A protein surface that mixes small nonpolar side chains with acidic and basic ones poses a chemical problem: a binder must cover the nonpolar patches without burying unpaired charges or bringing like charges together. Here that surface belonged to a type VI secretion system FHA domain-containing protein from Jannaschia, and the binder was a nanobody.

Target sequence: MAAFCEGAGLEPSNYADTDAARLARMLGEAVRASVEEQMTHLRARAGFREQSRAHIDRTMLGLAGTNPLKTAHHPSKAIEAAFLRPVAGAATGAEALGGAARDLRLHHEALIAAIQPALGALIHDLAPEAIEAGTGKGLALGGGRRAKNWESFVERWDNKASRHDNGMLDAYFEELARFYGEAHKTDDVER

Starting nanobody: QVQLVESGGGLVQAGGSLRLSCAASGSIFYVNRVGWYRQAPGKERELVAAINVLGRATYADSVKGRFTISRDNAKNTVYLQMNSLKPEDTAVYYCNFDLYKYRGDTYDKQDYWGKGTPVTVSS

Here is the predicted structure of the unmutated complex.
């Protein structure tokens, strides 16, 4: 009881009547549930990171060998490696669970942060003002300008959509992956 | 064209405080990372603090607990609150922006530096 309270930052004397066997079972169940969910989320994240590989530091994509939640194929093996039979140099206990949770939080935050700049990057040159600014001074004012502006819009749209199998959706996903990489960087203080 | 303007430097007594500001202006699309560096006479430029788009800050060991970096994305401005200043903090302070700027109908990632603002801490 005292060791749990010390690890959890609690005062042991406040909990002297706690059933330790019941607590241990509850903790095992809680750890199992947390490990299962984090491992599932880490696998789901891998699909997005694979698509964005060109704009993300490869050490962040492929480096999984130091955390059991990333390397194990089953929750029981992850729990064993993290708490019961740790491997030298691998993360254990709070470092293993906390590191995986932090990685998932950072993934989520980076994804959300990428939404607005990705949309801006995709469509900034499609705005009426951008199209009109690109029209040369040699054109007559009036109807000839409107036709040229429409042709410019179509050209810019087609250039974006034709680069990808799913057209404009894939073009947006490319920008999303780019800004995800910028937001997710962990080494921006090494300059 | 992007321009960086630092302000807030000057002379202060040891134990005092200063707040540096650096505002970026021009054809800015998106600001990724912002940092403060300093260079004392005869020494190499060193990182003081940096803050990314998510608000995560990192500090040099020599300033931890005394300096706080923050950013205002709406104004493209970064701040450095410097408390409990020491004579060894005397240097020229430079802001650094890692950003995307507009270039015609596209954008480029560029790294910009301010001209520097002197800070002198007297004993």
């Amino acid at each position: 009881m005292a060791a749990f309270c010390e690890g959890a930052g609690l005062e042991p004397s406040n909990y002297a009547d706690t059933d330790a066997a019941r607590l241990a079972r509850m903790l095992g169940e809680a750890v199992r549930a947390s490990v299962e969910e984090q491992m599932t989320h880490l696998r789901a994240r891998a699909g997005f990171r694979e698509q964005s590989r060109a704009h993300i530091d490869r050490t962040m994509l492929g480096l999984a060998g130091t955390n059991p939640l990333k390397t194990a194929h089953h929750p029981s093996k992850a729990i064993e490696a993290a708490f019961l039979r740790p491997v030298a140099g691998a993360a254990t206990g709070a470092e293993a669970l906390g590191g995986a949770a932090r990685d998932l939080r950072l993934h989520h935050e980076a994804l959300i942060a990428a939404i607005q700049p990705a949309l801006g990057a995709l469509i900034h040159d499609l705005a009426p003002e951008a199209i009109e600014a690109g029209t040369g001074k040699g054109l007559a004012l009036g109807g000839g300008r409107r036709a040229k502006n429409w042709e410019s819009f179509v050209e810019r749209w087609d250039n974006k959509a034709s680069r990808h199998d799913n057209g404009m959706l894939d073009a947006y996903f490319e920008e999303l992956a780019r800004f995800y990489g910028e937001a997710h960087k962990t080494d921006d203080v090494e300059r | 064209q992007v321009q960086l303007v630092e302000s807030g430097g000057g002379l202060v007594q040891a134990g005092g405080s200063l707040r540096l500001s650096c505002a970026a202006s021009g054809s800015i699309f998106y600001v990724n990372r912002v940092g403060w560096y300093r260079q004392a006479p005869g020494k190499e430029r060193e990182l003081v603090a940096a803050i990314n788009v998510l608000g995560r800050a990192t500090y040099a060991d020599s300033v931890k607990g005394r300096f706080t970096i923050s950013r205002d994305n709406a104004k493209n401005t970064v701040y450095l609150q410097m408390n409990s200043l020491k004579p060894e903090d005397t240097a020229v302070y430079y802001c650094n922006f890692d950003l995307y700027k507009y270039r015609g109908d596209t954008y480029d990632k560029q790294d910009y530096w301010g001209k520097g603002t002197p800070v002198t801490v007297s004993s």

All structures and outcomes were computed from predicted interfaces, not measured. Mutations were always in the binder, and numbering is sequential along each chain, not by an antibody scheme.

## Variant 1

Mutating tyrosine 100 to isoleucine, aspartate 105 to histidine and lysine 109 to glutamate, all in CDR3, lowered predicted affinity. Neither design could be placed reliably on the target, so contacts offered no explanation. The start remained the running best.

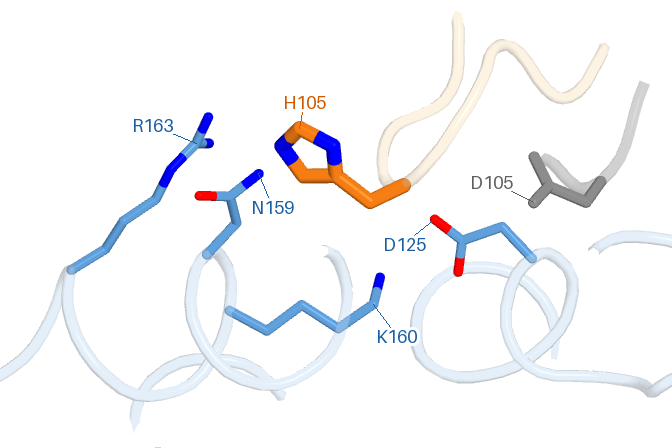
Aspartate 105 to histidine near target Asp125, Lys160 and Arg163, with the old binder overlaid on the new pose (old side chain gray, new orange, target residues blue). These views use one predicted model apiece and draw its polar contacts as dashes; some don't hold up in repeat predictions, and the text doesn't count them.

## Variant 2

With tyrosine 100 to tryptophan and aspartate 111 to alanine in CDR3, the nanobody underperformed the start in silico. Its placement was again too uncertain to interpret.

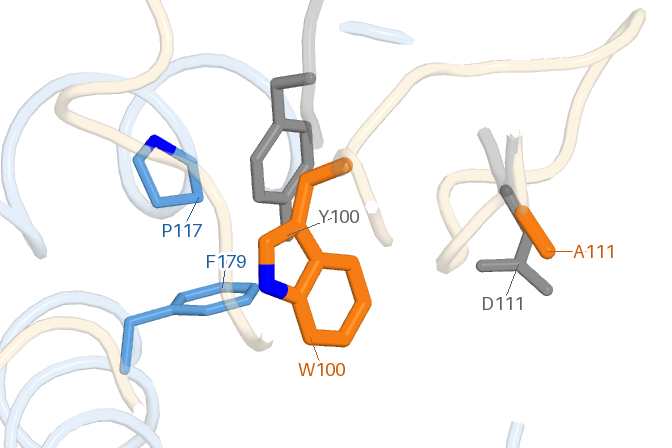
Tyrosine 100 to tryptophan and aspartate 111 to alanine, with target Pro117 and Phe179 and the old binder overlaid on the new pose.

## Variant 3

Changing tyrosine 107 to leucine in CDR3 raised predicted affinity. The nanobody now had a credible placement, with its Leu107 against target Ala121 and His124. A smaller aliphatic side chain may have fitted this helical surface better than a phenol ring. This became the running best.

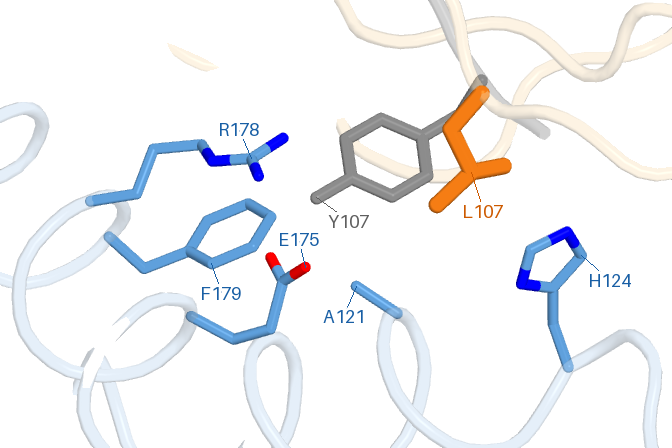
Tyrosine 107 to leucine, with target Ala121, His124, Glu175, Arg178 and Phe179.

## Variant 4

The combination of phenylalanine 29 to histidine in CDR1 and leucine 54 to glutamate in CDR2 was predicted to bind far worse, and its placement became uncertain. Binder Phe29 had covered target Pro117, Gly120, Ala121 and Phe179, while binder Leu54 had met target Glu109, Ala110 and Ala183. Both replacements added polarity, and the glutamate may have repelled target Glu109.

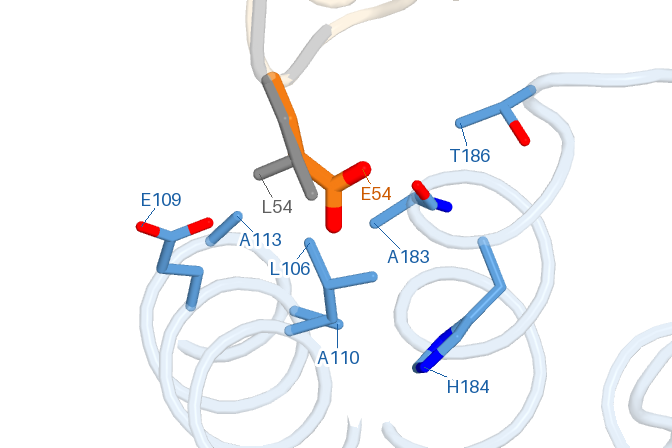
Leucine 54 to glutamate, overlaid on the earlier pose near target Leu106, Glu109, Ala110 and Ala183.

## Variant 5

A variant carrying alanine 50 to isoleucine in CDR2, plus asparagine 96 to phenylalanine and aspartate 105 to glutamine in CDR3, outperformed the running best in silico. Binder positions 50 and 96, previously without stable contacts, reached target Thr186 and Val189, respectively. Binder Gln105 replaced a salt bridge to target Arg156 with a hydrogen bond and added another to the backbone of target Ala130. Extra nonpolar contact plausibly helped, though no mutation was isolated. All three were carried forward.

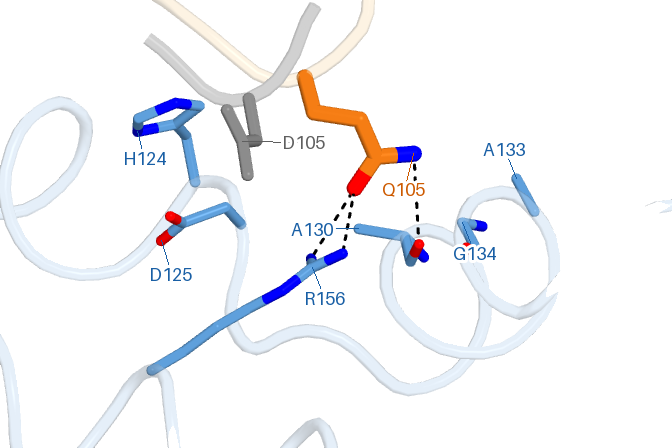
Aspartate 105 to glutamine, with target His124, Asp125, Ala130 and Arg156.

## Variant 6

Valine 53 to threonine in CDR2, with tyrosine 100 to tryptophan and threonine 106 to alanine in CDR3, gave lower predicted affinity. Binder Thr53 only grazed target Ala183, where valine had rested, and binder Trp100 lost tyrosine's hydrogen bond to target Glu182. Either change could have contributed; position 106 remained peripheral.

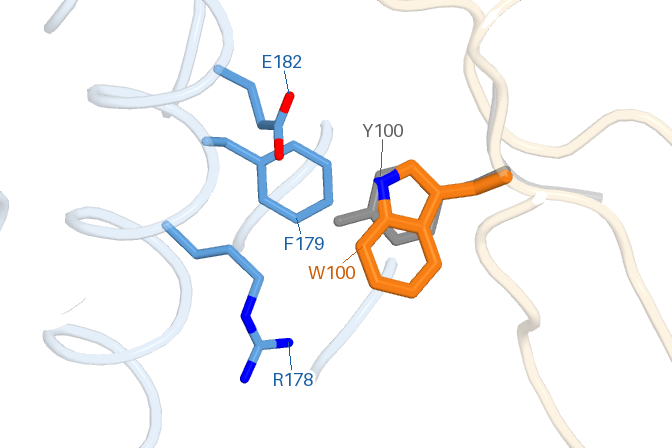
Tyrosine 100 to tryptophan, with target Arg178, Phe179 and Glu182.

## Variant 7

Mutating threonine 106 to serine in CDR3 left predicted affinity about the same. Both side chains only brushed target His124, so threonine's methyl group probably contributed little. The running best was retained.

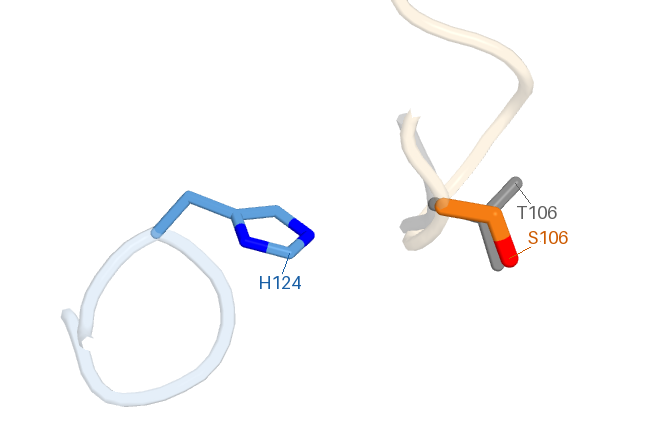
Threonine 106 to serine beside target His124.

## Variant 8

With threonine 58 to asparagine in CDR2, the nanobody roughly matched the running best in silico. Asparagine still lay against target Thr186 and bonded to its backbone, but lost the hydrogen bond to its side chain, which appeared dispensable. The mutation was not adopted.

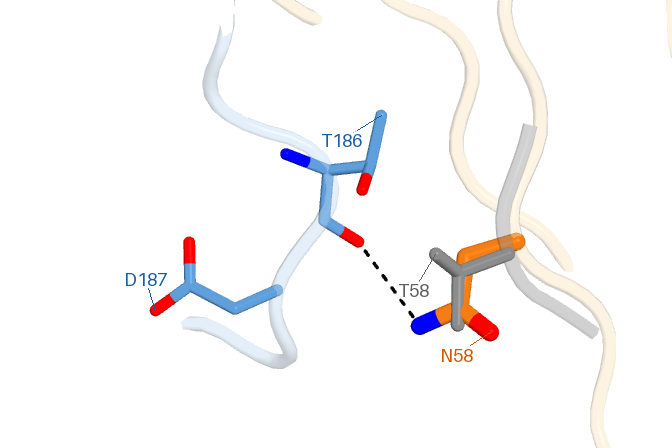
Threonine 58 to asparagine, with target Thr186 and Asp187.

## Variant 9

Arginine 33 to tyrosine in CDR1 and phenylalanine 96 to tryptophan in CDR3 together lowered predicted affinity sharply. Binder Arg33's salt bridge to target Asp187 disappeared, binder Trp96 met target Arg191 instead of Val189, and binder Tyr37 lost target Asp188 and Val189. Lost charge pairing or added bulk may have unsettled this acidic target loop.

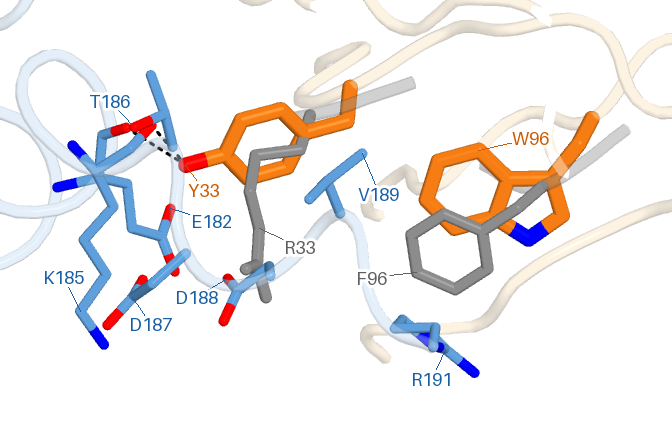
Arginine 33 to tyrosine and phenylalanine 96 to tryptophan, with target Lys185, Asp187, Val189 and Arg191.

## Variant 10

On its own, tyrosine 100 to isoleucine made little difference to predicted affinity and was not kept. Isoleucine retained contact with target Phe179 but not Arg178 or Glu182, and binder Asn32 also lost its hydrogen bond to that glutamate. Such bonds may gain little over bonds to water.

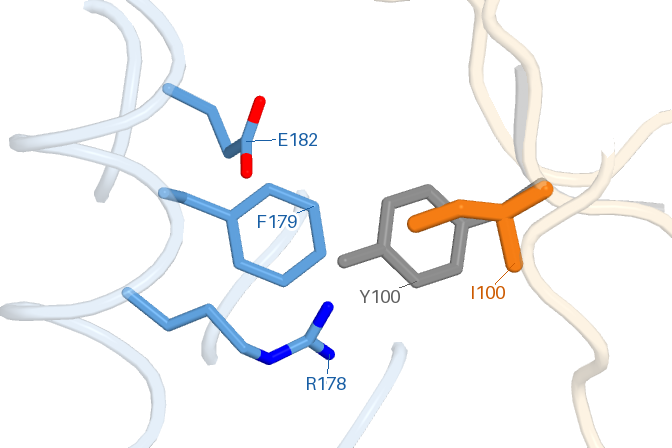
Tyrosine 100 to isoleucine, with target Arg178, Phe179 and Glu182.

## Variant 11

A variant pairing arginine 56 to glutamine with threonine 58 to asparagine, both in CDR2, was predicted to bind better. Binder Arg56 had sat near target Arg102 and Arg105; neutral glutamine removed that like-charge pairing while staying against target Leu106. Binder Leu54 also gained contact with target His184. Since the position 58 mutation alone had changed little, relief of repulsion was the likely cause. Both mutations entered the running best.

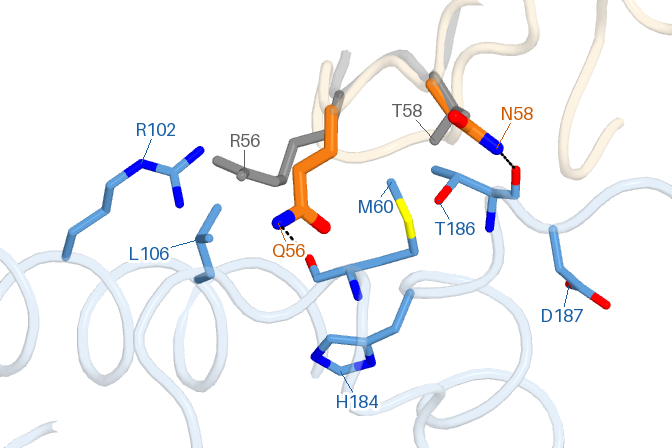
Arginine 56 to glutamine and threonine 58 to asparagine, with target Arg102, Leu106, His184 and Thr186.

## Variant 12

After mutation of phenylalanine 96 to valine, predicted affinity was essentially unchanged. Both residues touched target Val189, suggesting that a small nonpolar group sufficed. The running best kept phenylalanine.

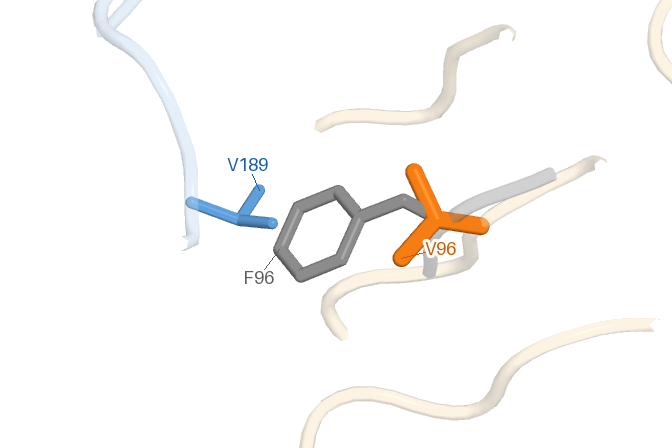
Phenylalanine 96 to valine beside target Val189.

## Variant 13

With isoleucine 50 to threonine and leucine 54 to isoleucine in CDR2, the nanobody underperformed in silico. Binder Thr50 traded packing against target Thr186 for a hydrogen bond to its backbone. Binder Ile54 kept target Leu106, Glu109 and Ala110 but lost Ala183 and His184, suggesting that leucine's shape bridged the two helices better.

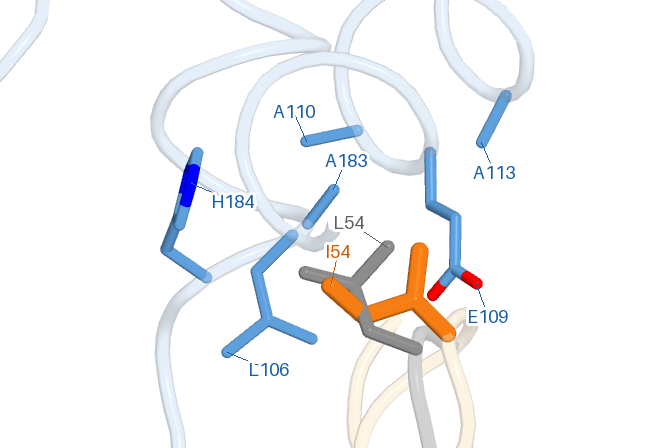
Leucine 54 to isoleucine, with target Leu106, Glu109, Ala110, Ala183 and His184.

## Variant 14

Changing alanine 57 to leucine in CDR2 produced a variant predicted to bind about as well as the running best. Neither residue made lasting contact with the target, so the extra bulk apparently had nothing to cover. Alanine stayed.

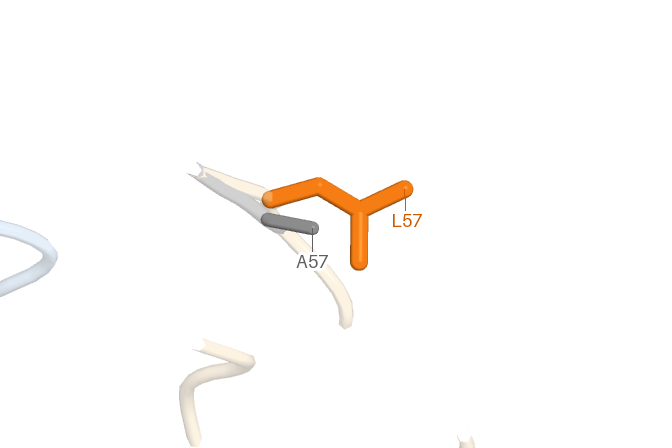
Alanine 57 to leucine, with no target residue near enough to draw.

## Variant 15

Combining arginine 33 to asparagine in CDR1 with asparagine 52 to isoleucine and alanine 57 to serine in CDR2 gave far lower predicted affinity and no reliable placement. Asparagine could not replace binder Arg33's salt bridge, nor could an isoleucine side chain reproduce binder Asn52's hydrogen bonds to the backbone of target Ala183 and His184. Either loss may have mattered.

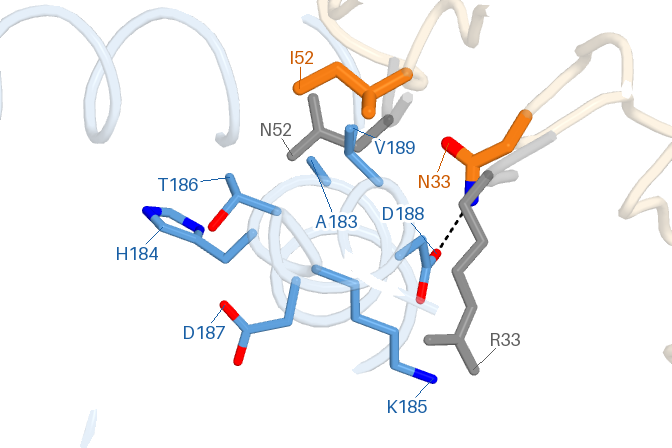
Asparagine 52 to isoleucine and arginine 33 to asparagine, with target Ala183 through Val189.

## Variant 16

A variant with tyrosine 30 to tryptophan in CDR1, plus isoleucine 50 to histidine and leucine 54 to asparagine in CDR2, was predicted to bind far worse. Binder Trp30 kept target Pro117 and Phe179, but binder His50 only skimmed the loop around target Thr186. Binder Asn54 retained only target Glu109, and binder Tyr37 lost target Asp188. Reduced nonpolar packing in CDR2 was a plausible cause.

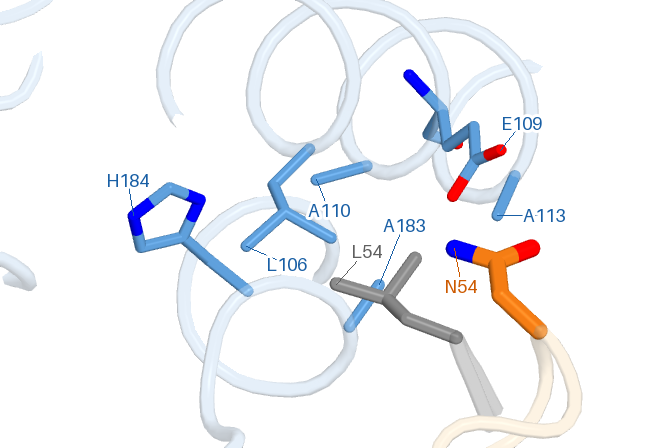
Leucine 54 to asparagine, with target Leu106, Glu109, Ala110, Ala183 and His184.

## Variant 17

Asparagine 58 to threonine in CDR2, with leucine 107 to tyrosine and lysine 109 to leucine in CDR3, greatly lowered predicted affinity. Binder Tyr107 left target His124 for Glu175, Arg178 and Phe179, while binder Tyr100 lost its hydrogen bonds to target Arg178 and Glu182. Position 109 stayed marginal and position 58 had tolerated either residue, so the tyrosine was the likeliest cause, consistent with variant 3.

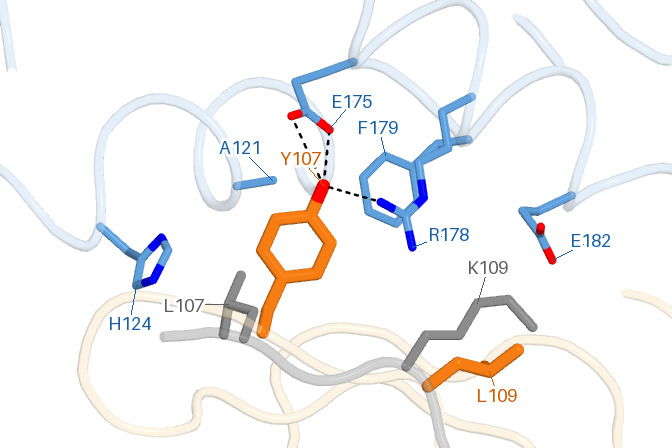
Leucine 107 to tyrosine and lysine 109 to leucine, with target His124, Glu175, Arg178 and Glu182.

## Variant 18

With phenylalanine 29 to leucine and tyrosine 30 to isoleucine in CDR1, the nanobody underperformed in silico. Binder Ile30 preserved tyrosine's partners, but binder Leu29 lost target Gly120 and Ala121, and binder Leu107 lost target His124. A broad ring at position 29 may have covered the small helical residues better.

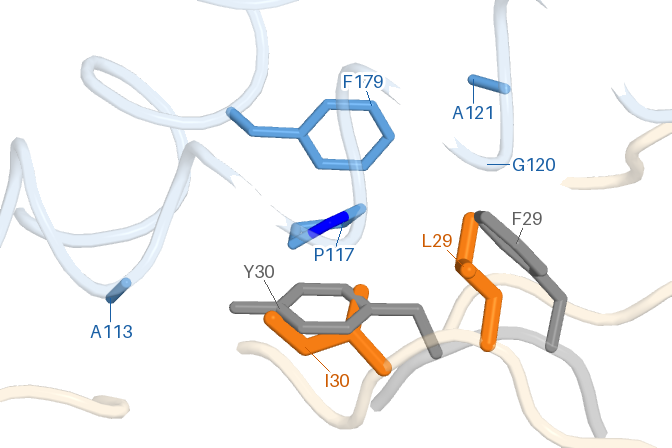
Phenylalanine 29 to leucine and tyrosine 30 to isoleucine, with target Pro117, Gly120, Ala121 and Phe179.

## What the predictions favor

The best design overall was variant 11, which differed from the start by Ile50, Gln56, Asn58, Phe96, Gln105 and Leu107. It was predicted to bind far better than the start, with moderate confidence in its interface.

Final nanobody: QVQLVESGGGLVQAGGSLRLSCAASGSIFYVNRVGWYRQAPGKERELVAIINVLGQANYADSVKGRFTISRDNAKNTVYLQMNSLKPEDTAVYYCFFDLYKYRGQTLDKQDYWGKGTPVTVSS

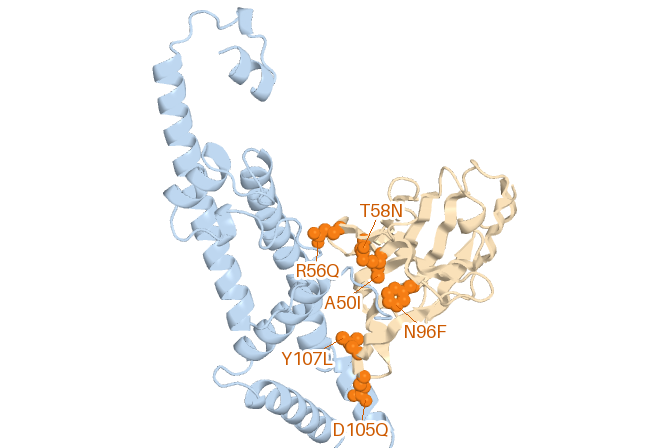
The final complex, with the target pale blue, the binder pale orange and side chains that differ from the start as orange spheres.

On the target's helices, the predictions favor nonpolar side chains of the right shape: binder Leu107 against target Ala121 and His124, binder Phe29 across target Pro117, Gly120 and Ala121, and binder Leu54 between target Leu106 and Ala183. Of these, only position 107 was tested alone. Neutral glutamine appears to suit binder position 56, near target Arg102 and Arg105, and is accepted at position 105, beside target Arg156.

Along the target's acidic terminal loop, grouped mutations suggest keeping binder Arg33 for charge pairing, Asn52 for backbone hydrogen bonds at the loop's entrance, and nonpolar residues at positions 50 and 96. The binder's framework also holds this loop in the model, through Tyr37, Arg45, Leu47 and Trp113. Binder positions 57, 58, 96, 100 and 106 each tolerated a single substitution.

The predictions argue against tyrosine at binder position 107 and positive charge at 56. More tentatively, they disfavor polar replacements at 29, 50 and 54, and removal of the charge at 33.